Scientist: How does a small protein hold on to a surface where greasy side chains and exposed backbone lie among charges of both signs? That is the problem at this site on a JmjC domain-containing protein from Hypocreaceae, and our starting point is a 65-residue minibinder.

Target: MDPFLQWDFPYELIKPSKHGSETVALFLDSLNRQDAIGQELAAALQTTIAEASHKHQFFQLYAPLRLLVRALEFNNAQRIKENPPIQLYIAQSLLPDLPSSLQSDVPAPELIRKVGKGDIYSSSIWLGTEPTYTPLHRDPNPNLFCQLCSSKVVRLLPPDKGLELYNSVQTRLRRLGNSRIRSTEMMEGEEREMLHGAVWGNEPTAADIQEVTLRAGDGLFIPKGWWHSIRSERSDGQLNGSVNWWFR

Starting binder: INFKNLAIEDPEKIDKFLKNPPLKLKITKDPAEGEFAFEYVQKVIKKQREESGESDDDDDDDDYQ

The predicted pose of the binder on its target:
């Protein structure tokens, strides 16, 4: 990991409405107190947050891998103090865009080189701090999703049942957010919460939801069109990493 | 950390998995164990193409985005 600290990655930052602003402020302070590199990271992060609406809970920035390392160090200290972690996630960083030595450490499995047309459509690394969450969605190509470190839980629905559930959420959103452009920001946050509740909540969900836990070294074949949502098993601010291949 | 060779985690449950195609896999040191996973995934992909009416010749129209 250390040879790649200067390599730029696309980050997603989650600022939860409860304690999120305080956690971000503490993380920025920790970066500013370290050194000149930390001050540069803090400035970039602060600029991203300032340019967005203060009500947004989701932010994107392009930053060196060192940002993730500093977030993990911060989260270790936060866990000791029983404080919430900073939530940073490198979502869908394309494998071909990575340094060649890192690409060689994550070769495509033989399984997907032989099936179908032998064509790997795309491949990505997923790397971030727990908790992680990917909302319910489907992909146009089969997916092989492999866990590198820590654990993830995947819930899946067949194509027709997933669409049915997704459409029911969209219908409820229209009833709640029947207003204008300012409601679009609420709808984005509400869509995430309603999708999460529909798939992971305590209320009855579709009877054919499947759940698979993936630990380091596990893989999951997800057929074309199957809906899935993914979250980390733990929420303690530790590193969680996965790699996937879409193939055909 | 090496996913070169993957096998079905619970091959005894394979008949149940054919009804629910997503399939959990594990790393294996034995390439022969990986052949069941290959056969399973190939069958699922082929079945999906038959059910949708797709042929192998339709692969270049998958650019949905």
């Amino acid at each position: 990991m250390d040879p790649f600290l200067q390599w730029d990655f696309p980050y997603e930052l989650i600022k939860p409405s409860k304690h999120g602003s305080e956690t971000v402020a503490l993380f920025l302070d920790s970066l500013n107190r370290q050194d000149a590199i930390g001050q540069e990271l803090a400035a970039a992060l602060q600029t991203t947050i300032a340019e967005a609406s203060h009500k947004h809970q989701f932010f994107q920035l392009y930053a060196p891998l060192r940002l993730l390392v500093r977030a993990l160090e911060f989260n270790n200290a936060q866990r000791i103090k029983e404080n919430p972690p900073i939530q940073l996630y490198i979502a869908q960083s394309l494998l071909p865009d990575l340094p060649s030595s890192l690409q060689s450490d994550v070769p495509a499995p033989e399984l997907i080189r032989k099936v179908g047309k032998g064509d790997i459509y795309s491949s990505s690394i997923w790397l971030g701090t727990e908790p992680t969450y990917t909302p319910l969605h489907r992909d146009p190509n089969p997916n092989l999703f492999c866990q590198l470190c820590s654990s993830k839980v995947v819930r899946l629905l067949p194509p027709d049942k997933g669409l049915e559930l997704y459409n029911s959420v969209q219908t409820r959103l229209r009833r709640l957010g029947n207003s204008r452009i300012r409601s679009t920001e609420m709808m984005e946050g509400e869509e995430r919460e309603m999708l999460h509740g529909a798939v992971w909540g305590n209320e009855p969900t579709a009877a054919d939801i499947q759940e698979v836990t993936l630990r380091a070294g596990d893989g999951l074949f997800i057929p074309k069109g199957w809906w899935h949502s993914i979250r980390s098993e733990r929420s303690d601010g530790q590193l969680n990493g996965s790699v996937n291949w879409w193939f055909r | 950390i090496n996913f070169k060779n993957l096998a079905i985690e619970d091959p005894e449950k394979i008949d149940k998995f054919l009804k629910n195609p997503p399939l959990k896999l594990k790393i294996t040191k034995d390439p022969a164990e990986g052949e069941f996973a290959f056969e399973y995934v190939q069958k699922v992909i082929k079945k999906q193409r038959e059910e949708s009416g797709e042929s192998d010749d339709d692969d270049d129209d998958d650019d949905y985005q």

Colleague: The structures and binding effects are all computed, and none has been tested experimentally. Each design is compared with the reference, the best one so far. Mutations are always in the binder, and residues numbered above 100 belong to the target.

Scientist: Would Phe3Leu with Leu6Ile hurt the binder's grip?

Colleague: Yes, it is predicted to weaken binding. In the reference, Phe3 lies against target Cys146, Leu148 and Gly217, and Leu6 against Pro109 and Leu144. The variant has no reliable pose. A smaller side chain or shifted branch may fit this nonpolar patch poorly, but the two effects can't be separated.

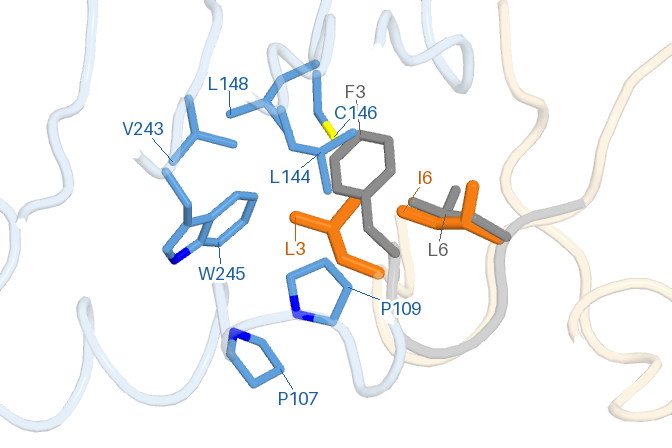
Phe3Leu and Leu6Ile near Pro109, Leu144, Cys146 and Leu148, with old side chains gray, new ones orange and target residues blue. Each close-up shows one of several predicted models, with close polar atoms joined by dashes; a bond that most other predictions lack is treated as absent in the text.

Scientist: Does Lys24Glu with Arg49Glu compromise recognition?

Colleague: Yes, severely in the prediction, with no dependable pose. Lys24, on a binder strand, forms a salt bridge with target Asp218, which glutamate would probably repel. Helical Arg49 sits beside target Lys117, where a negative charge looks attractive, but any benefit is hidden in this pair.

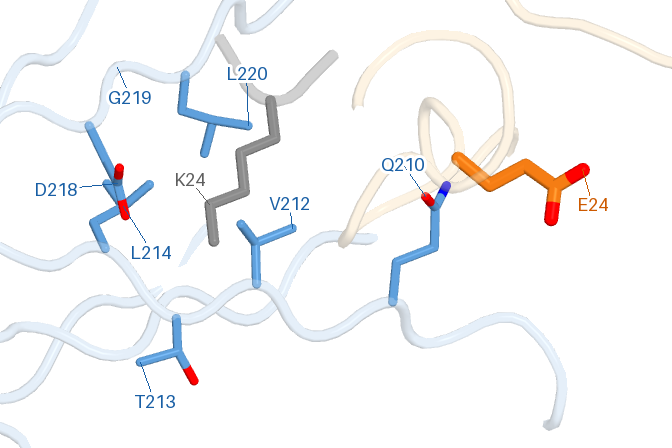
Lys24Glu laid onto the earlier design's pose, near Val212, Leu214 and Asp218.

Scientist: I need a binder at least as good as the reference. Does Lys26Asn with Asp62Pro clear that bar?

Colleague: No, it is predicted to fall short, and its placement is uncertain. Lys26 only grazes target Gly217, and Asp62 has no lasting contact, so contacts don't explain the loss. Proline might disturb the helix at position 62.

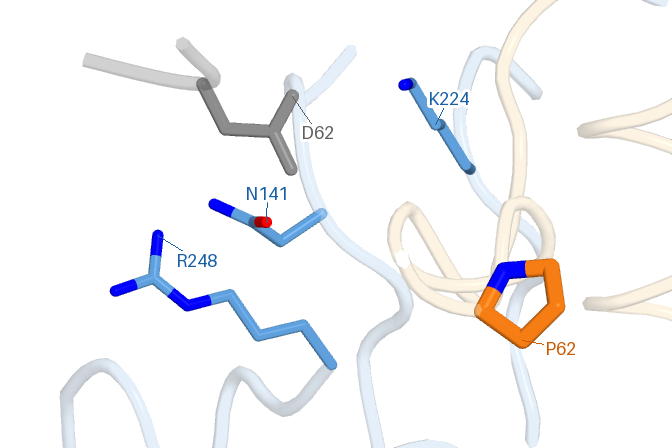
Asp62Pro laid onto the earlier design's pose, near Asn141, Lys224 and Arg248.

Scientist: In short, what is the expected effect of Lys24Ile?

Colleague: It is expected to diminish binding, and no convincing pose emerges. Besides pairing with Asp218, Lys24 rests on target Val212 and Leu214 and hydrogen-bonds to the Thr213 backbone. Isoleucine is greasy but lacks the reach and charged tip. Both replacements suggest that this position wants a long, positive side chain.

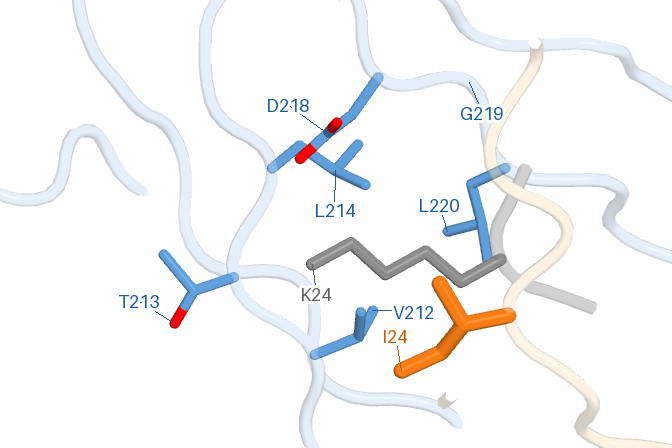
Lys24Ile near Val212, Thr213, Leu214 and Asp218.

Scientist: Would Asn5His with Ala37Leu loosen the binder's hold?

Colleague: No, the prediction is a tighter hold, and this becomes the reference. Ala37, in the binder's first helix, scarcely reaches target Leu111, whereas leucine packs against it. Position 5 has no stable contact either way, and binder Pro21 gains one with Pro223. Added hydrophobic packing is a plausible cause, though the mutations come together.

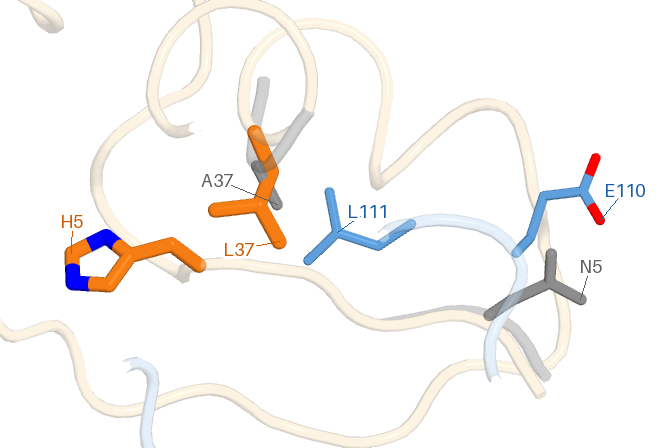
Ala37Leu and Asn5His near Glu110 and Leu111.

Scientist: Does recognition suffer with Gln48Ser and Asp58Glu?

Colleague: Yes, predicted recognition drops sharply. Gln48 reaches from the helix to lie against target Lys224 and hydrogen-bond to its backbone. Serine barely gets there. Position 58 also loses a faint contact with Lys117. Binder Ile1 and His5 gain contacts, but apparently too little to offset the loss, for which the missing glutamine is the likelier cause.

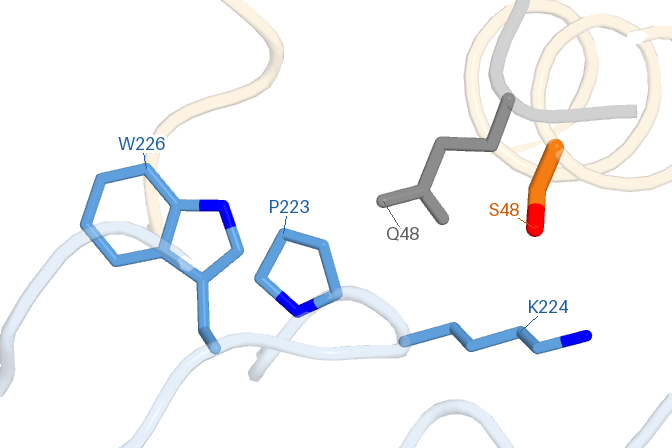
Gln48Ser near Pro223, Lys224 and Trp226.

Scientist: Is Ile1Leu with Asn2Val at least as good as the reference?

Colleague: No, it is predicted to fall far short. Ile1 touches target Pro107 and makes a backbone hydrogen bond with Glu110, while Leu1 has only Pro109. Val2 loses asparagine's light touch on Glu110. The terminus may be seated less well, despite a new salt bridge between binder Asp59 and Lys117.

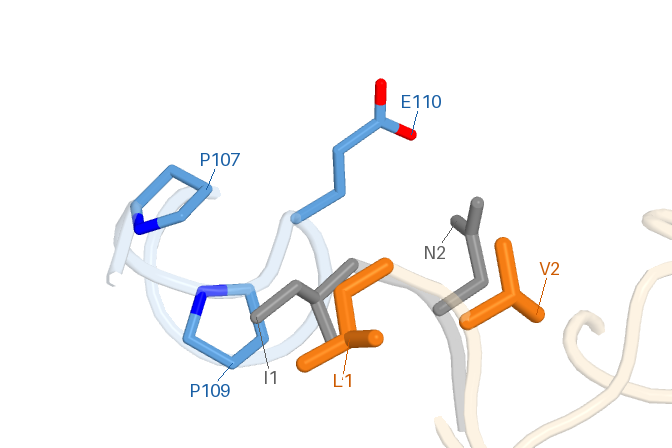
Ile1Leu and Asn2Val near Pro107, Pro109 and Glu110.

Scientist: What should I expect from Phe3His with Asp61Tyr?

Colleague: Much weaker predicted binding, without a trustworthy pose. In this reference, Phe3 nestles against target Pro109, Leu144 and Cys146, while Asp61 makes no consistent contact. Histidine's smaller, polar ring probably suits that greasy patch poorly, although Tyr61 could contribute.

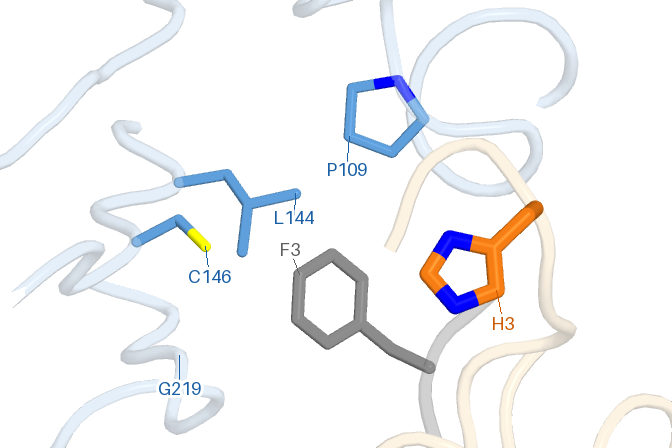
Phe3His laid onto the earlier design's pose, near Pro109, Leu144 and Cys146.

Scientist: Would Leu25Phe hurt the grip?

Colleague: Yes, modeled binding weakens. Leu25 rests on target Gly219 and pairs with it backbone to backbone. Phenylalanine keeps both interactions and adds Leu144, Cys146 and Leu220, so lost contacts are not the explanation. The ring may crowd the strand pairing. Touching more of the target need not mean fitting better.

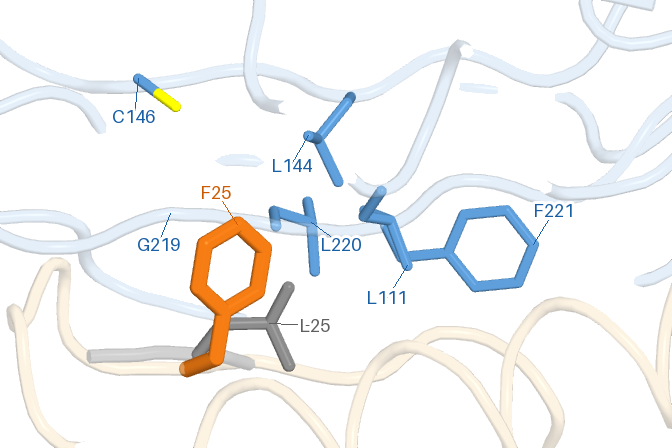
Leu25Phe near Leu144, Cys146, Gly219 and Leu220.

Scientist: Does Asn2Gln compromise recognition?

Colleague: Yes, greatly according to the prediction, which gives no settled pose. Asn2 only brushes target Glu110, and glutamine adds just one methylene, so contacts don't account for this. The shorter side chain may help shape the binder's terminal loop.

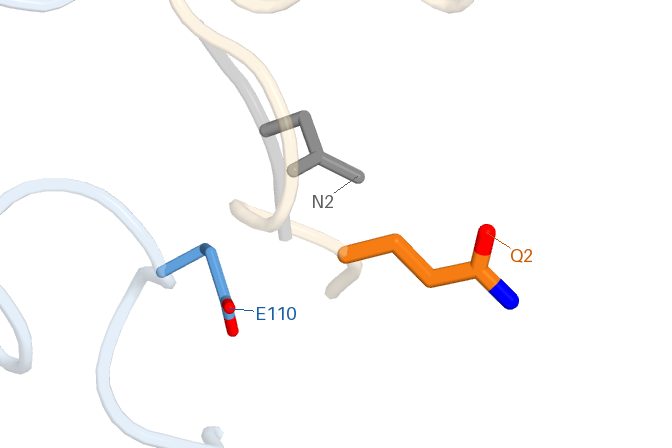
Asn2Gln laid onto the earlier design's pose, near Glu110.

Scientist: Does Phe3Tyr with Arg49Lys measure up to the reference?

Colleague: No, it is predicted to fall well below, with no credible placement. Tyrosine would bring a hydroxyl to the nonpolar patch that Phe3 occupies, and lysine keeps the positive charge beside target Lys117. Every Phe3 replacement so far accompanies a loss, suggesting a preference for the plain ring, though each has a partner mutation.

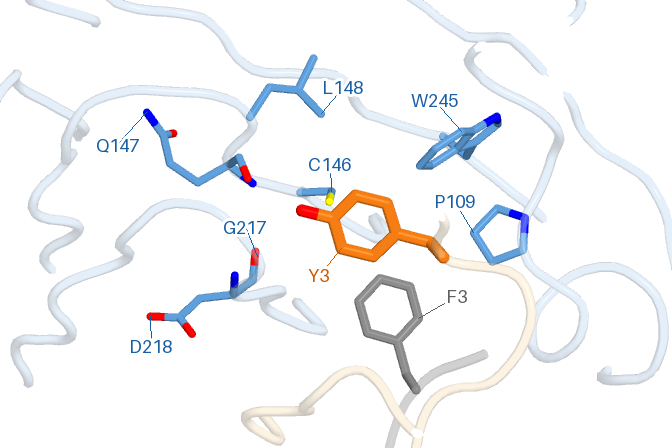
Phe3Tyr laid onto the earlier design's pose, near Pro109, Cys146, Leu148 and Gly217.

Scientist: Briefly, what do Pro22Val and Asp59Phe do to binding?

Colleague: They are expected to enhance it, and both carry forward. Val22 keeps proline's loop contacts with target Leu156, Pro223 and Trp226 and adds Leu220. Phe59 loses aspartate's slight contact with Lys117. Elsewhere in the binder, Asn20 gains Trp226 and His5 hydrogen-bonds to Glu110, while Tyr40 leaves Phe221 and Glu9 nears the like-charged Asp218. Valine may fill its hydrophobic spot better, but it isn't tested alone.

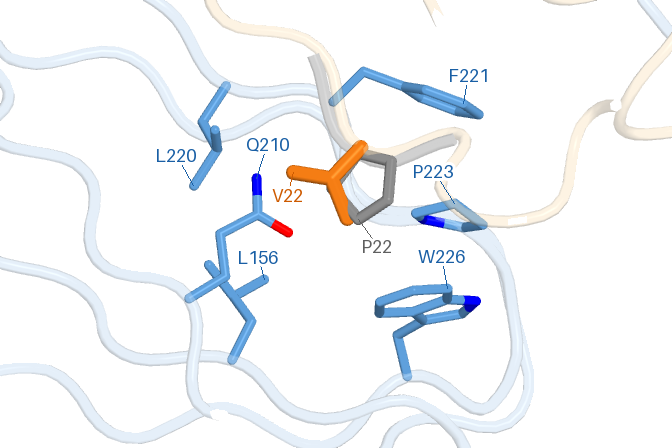
Pro22Val near Leu156, Leu220, Pro223 and Trp226.

Scientist: Would Phe38Glu weaken the hold on the target?

Colleague: No, it is predicted to strengthen it, giving a new reference. Phe38 lies on target Lys114 and Val115. Glutamate lies along Leu111 and Lys114 and forms a salt bridge with that lysine. Nearby, His5 trades its hydrogen bond to Glu110 for packing. This mutation stands alone, and the likely lesson is that an opposite charge suits Lys114 better than a ring does.

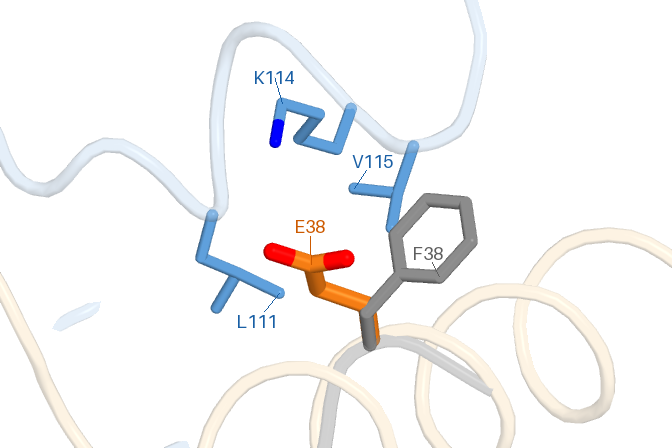
Phe38Glu near Leu111, Lys114 and Val115.

Scientist: Is recognition compromised by Pro21Trp?

Colleague: Yes, the predicted loss is large. Both side chains touch target Pro223 and Trp226, but binder Asn20 loses Trp226 and Arg49 loses Lys117, which Asp60 now pairs with. Tryptophan finds no new partner for its bulk, and proline's rigidity may be what holds this loop in shape.

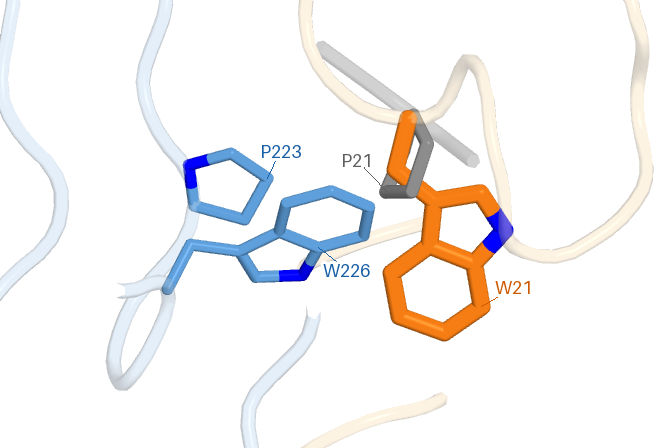
Pro21Trp near Pro223 and Trp226.

Scientist: Does Phe17Asn with Ile27Pro clear the bar?

Colleague: Yes, it is predicted to surpass the reference and so replaces it. Position 17 has no persistent target contact, and position 27 only skims Gly217, before and after. Binder Glu9 is no longer close to Asp218, which may ease repulsion, while Leu25 loses a contact with Leu220. The mutated residues' own contacts don't explain the gain.

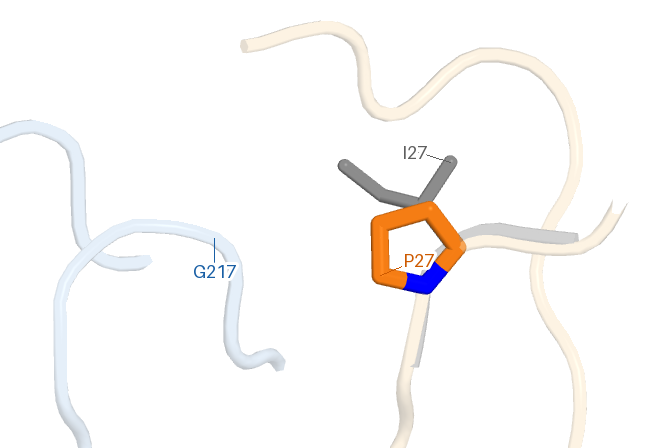
Ile27Pro near Gly217.

Scientist: What is the expected effect of Lys19Thr with Leu37Ala?

Colleague: Binding is expected to diminish. Position 19 stays at the fringe of target Trp226, but alanine gives up most of leucine's contact with Leu111. Binder Leu6 and Ile45 gain packing on Leu144 and Phe247 without rescuing it. This mirrors the earlier gain with Leu37, supporting its role, although both comparisons involve another mutation.

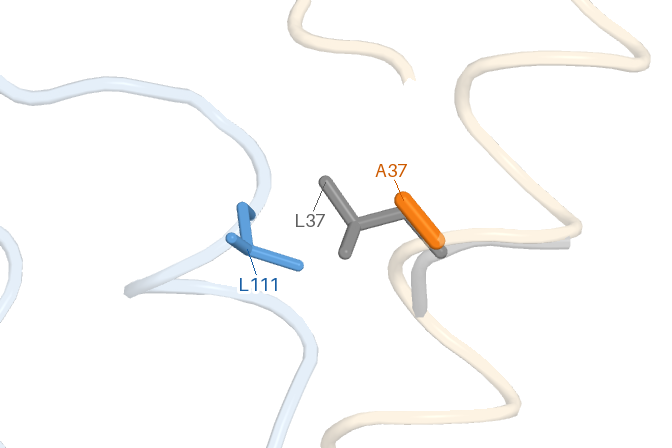
Leu37Ala near Leu111.

Scientist: Would Asn2Asp with His5Asn hurt the grip?

Colleague: No, predicted binding holds about steady, and the reference stays. Position 2 just brushes target Pro107 either way. Asn5 retains little of histidine's contact with Glu110, while binder Leu6 gains Leu144. His5 therefore seems dispensable. Aspartate, unlike glutamine or valine, keeps asparagine's shape, which may be why it is tolerated.

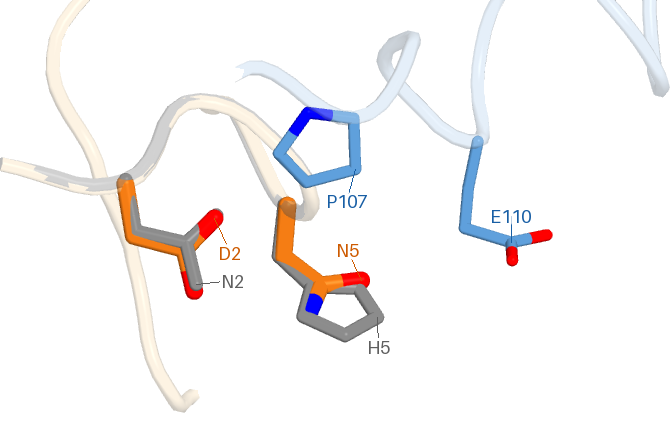
His5Asn and Asn2Asp near Pro107 and Glu110.

Scientist: Which design is best overall?

Colleague: The one carrying Asn5His, Phe17Asn, Pro22Val, Ile27Pro, Ala37Leu, Phe38Glu and Asp59Phe. It is predicted to bind far better than the start, with a confidently modeled interface.

Its sequence: INFKHLAIEDPEKIDKNLKNPVLKLKPTKDPAEGEFLEEYVQKVIKKQREESGESDDDFDDDDYQ

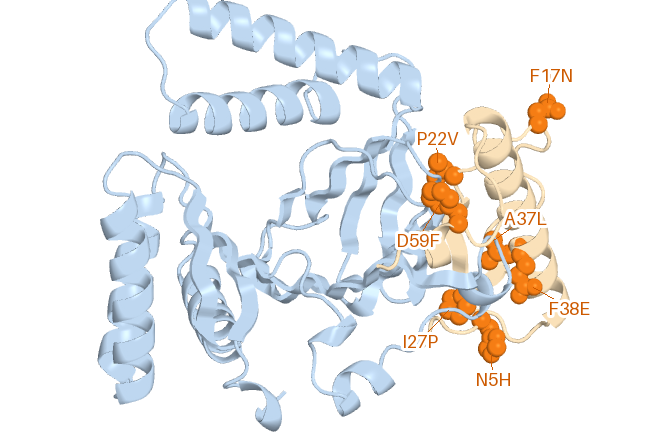
The whole final complex, with the target pale blue, the binder pale orange and side chains that differ from the start as orange spheres.

Scientist: So what does this target want from a binder?

Colleague: The predictions favor a strand that pairs with the target's backbone, Leu23 with Phe221 and Leu25 with Gly219, with a long, positive Lys24 reaching Asp218. In the loop before it, they favor compact, nonpolar Pro21 and Val22 against Pro223 and Trp226. Near the terminus, they favor Phe3 on the patch around Cys146 and a short asparagine or aspartate at position 2.

On the helix, they favor hydrophobic Leu37 against Leu111, acidic Glu38 opposite Lys114, and Gln48, long enough to reach the Lys224 backbone. Val41, Val44 and Ile45 add nonpolar packing around Val115 and Phe221, though these designs never vary them.

They argue against bulky rings at positions 21 and 25, removing the positive charge at 24 and, less directly, polar rings at 3 or short side chains at 37 and 48.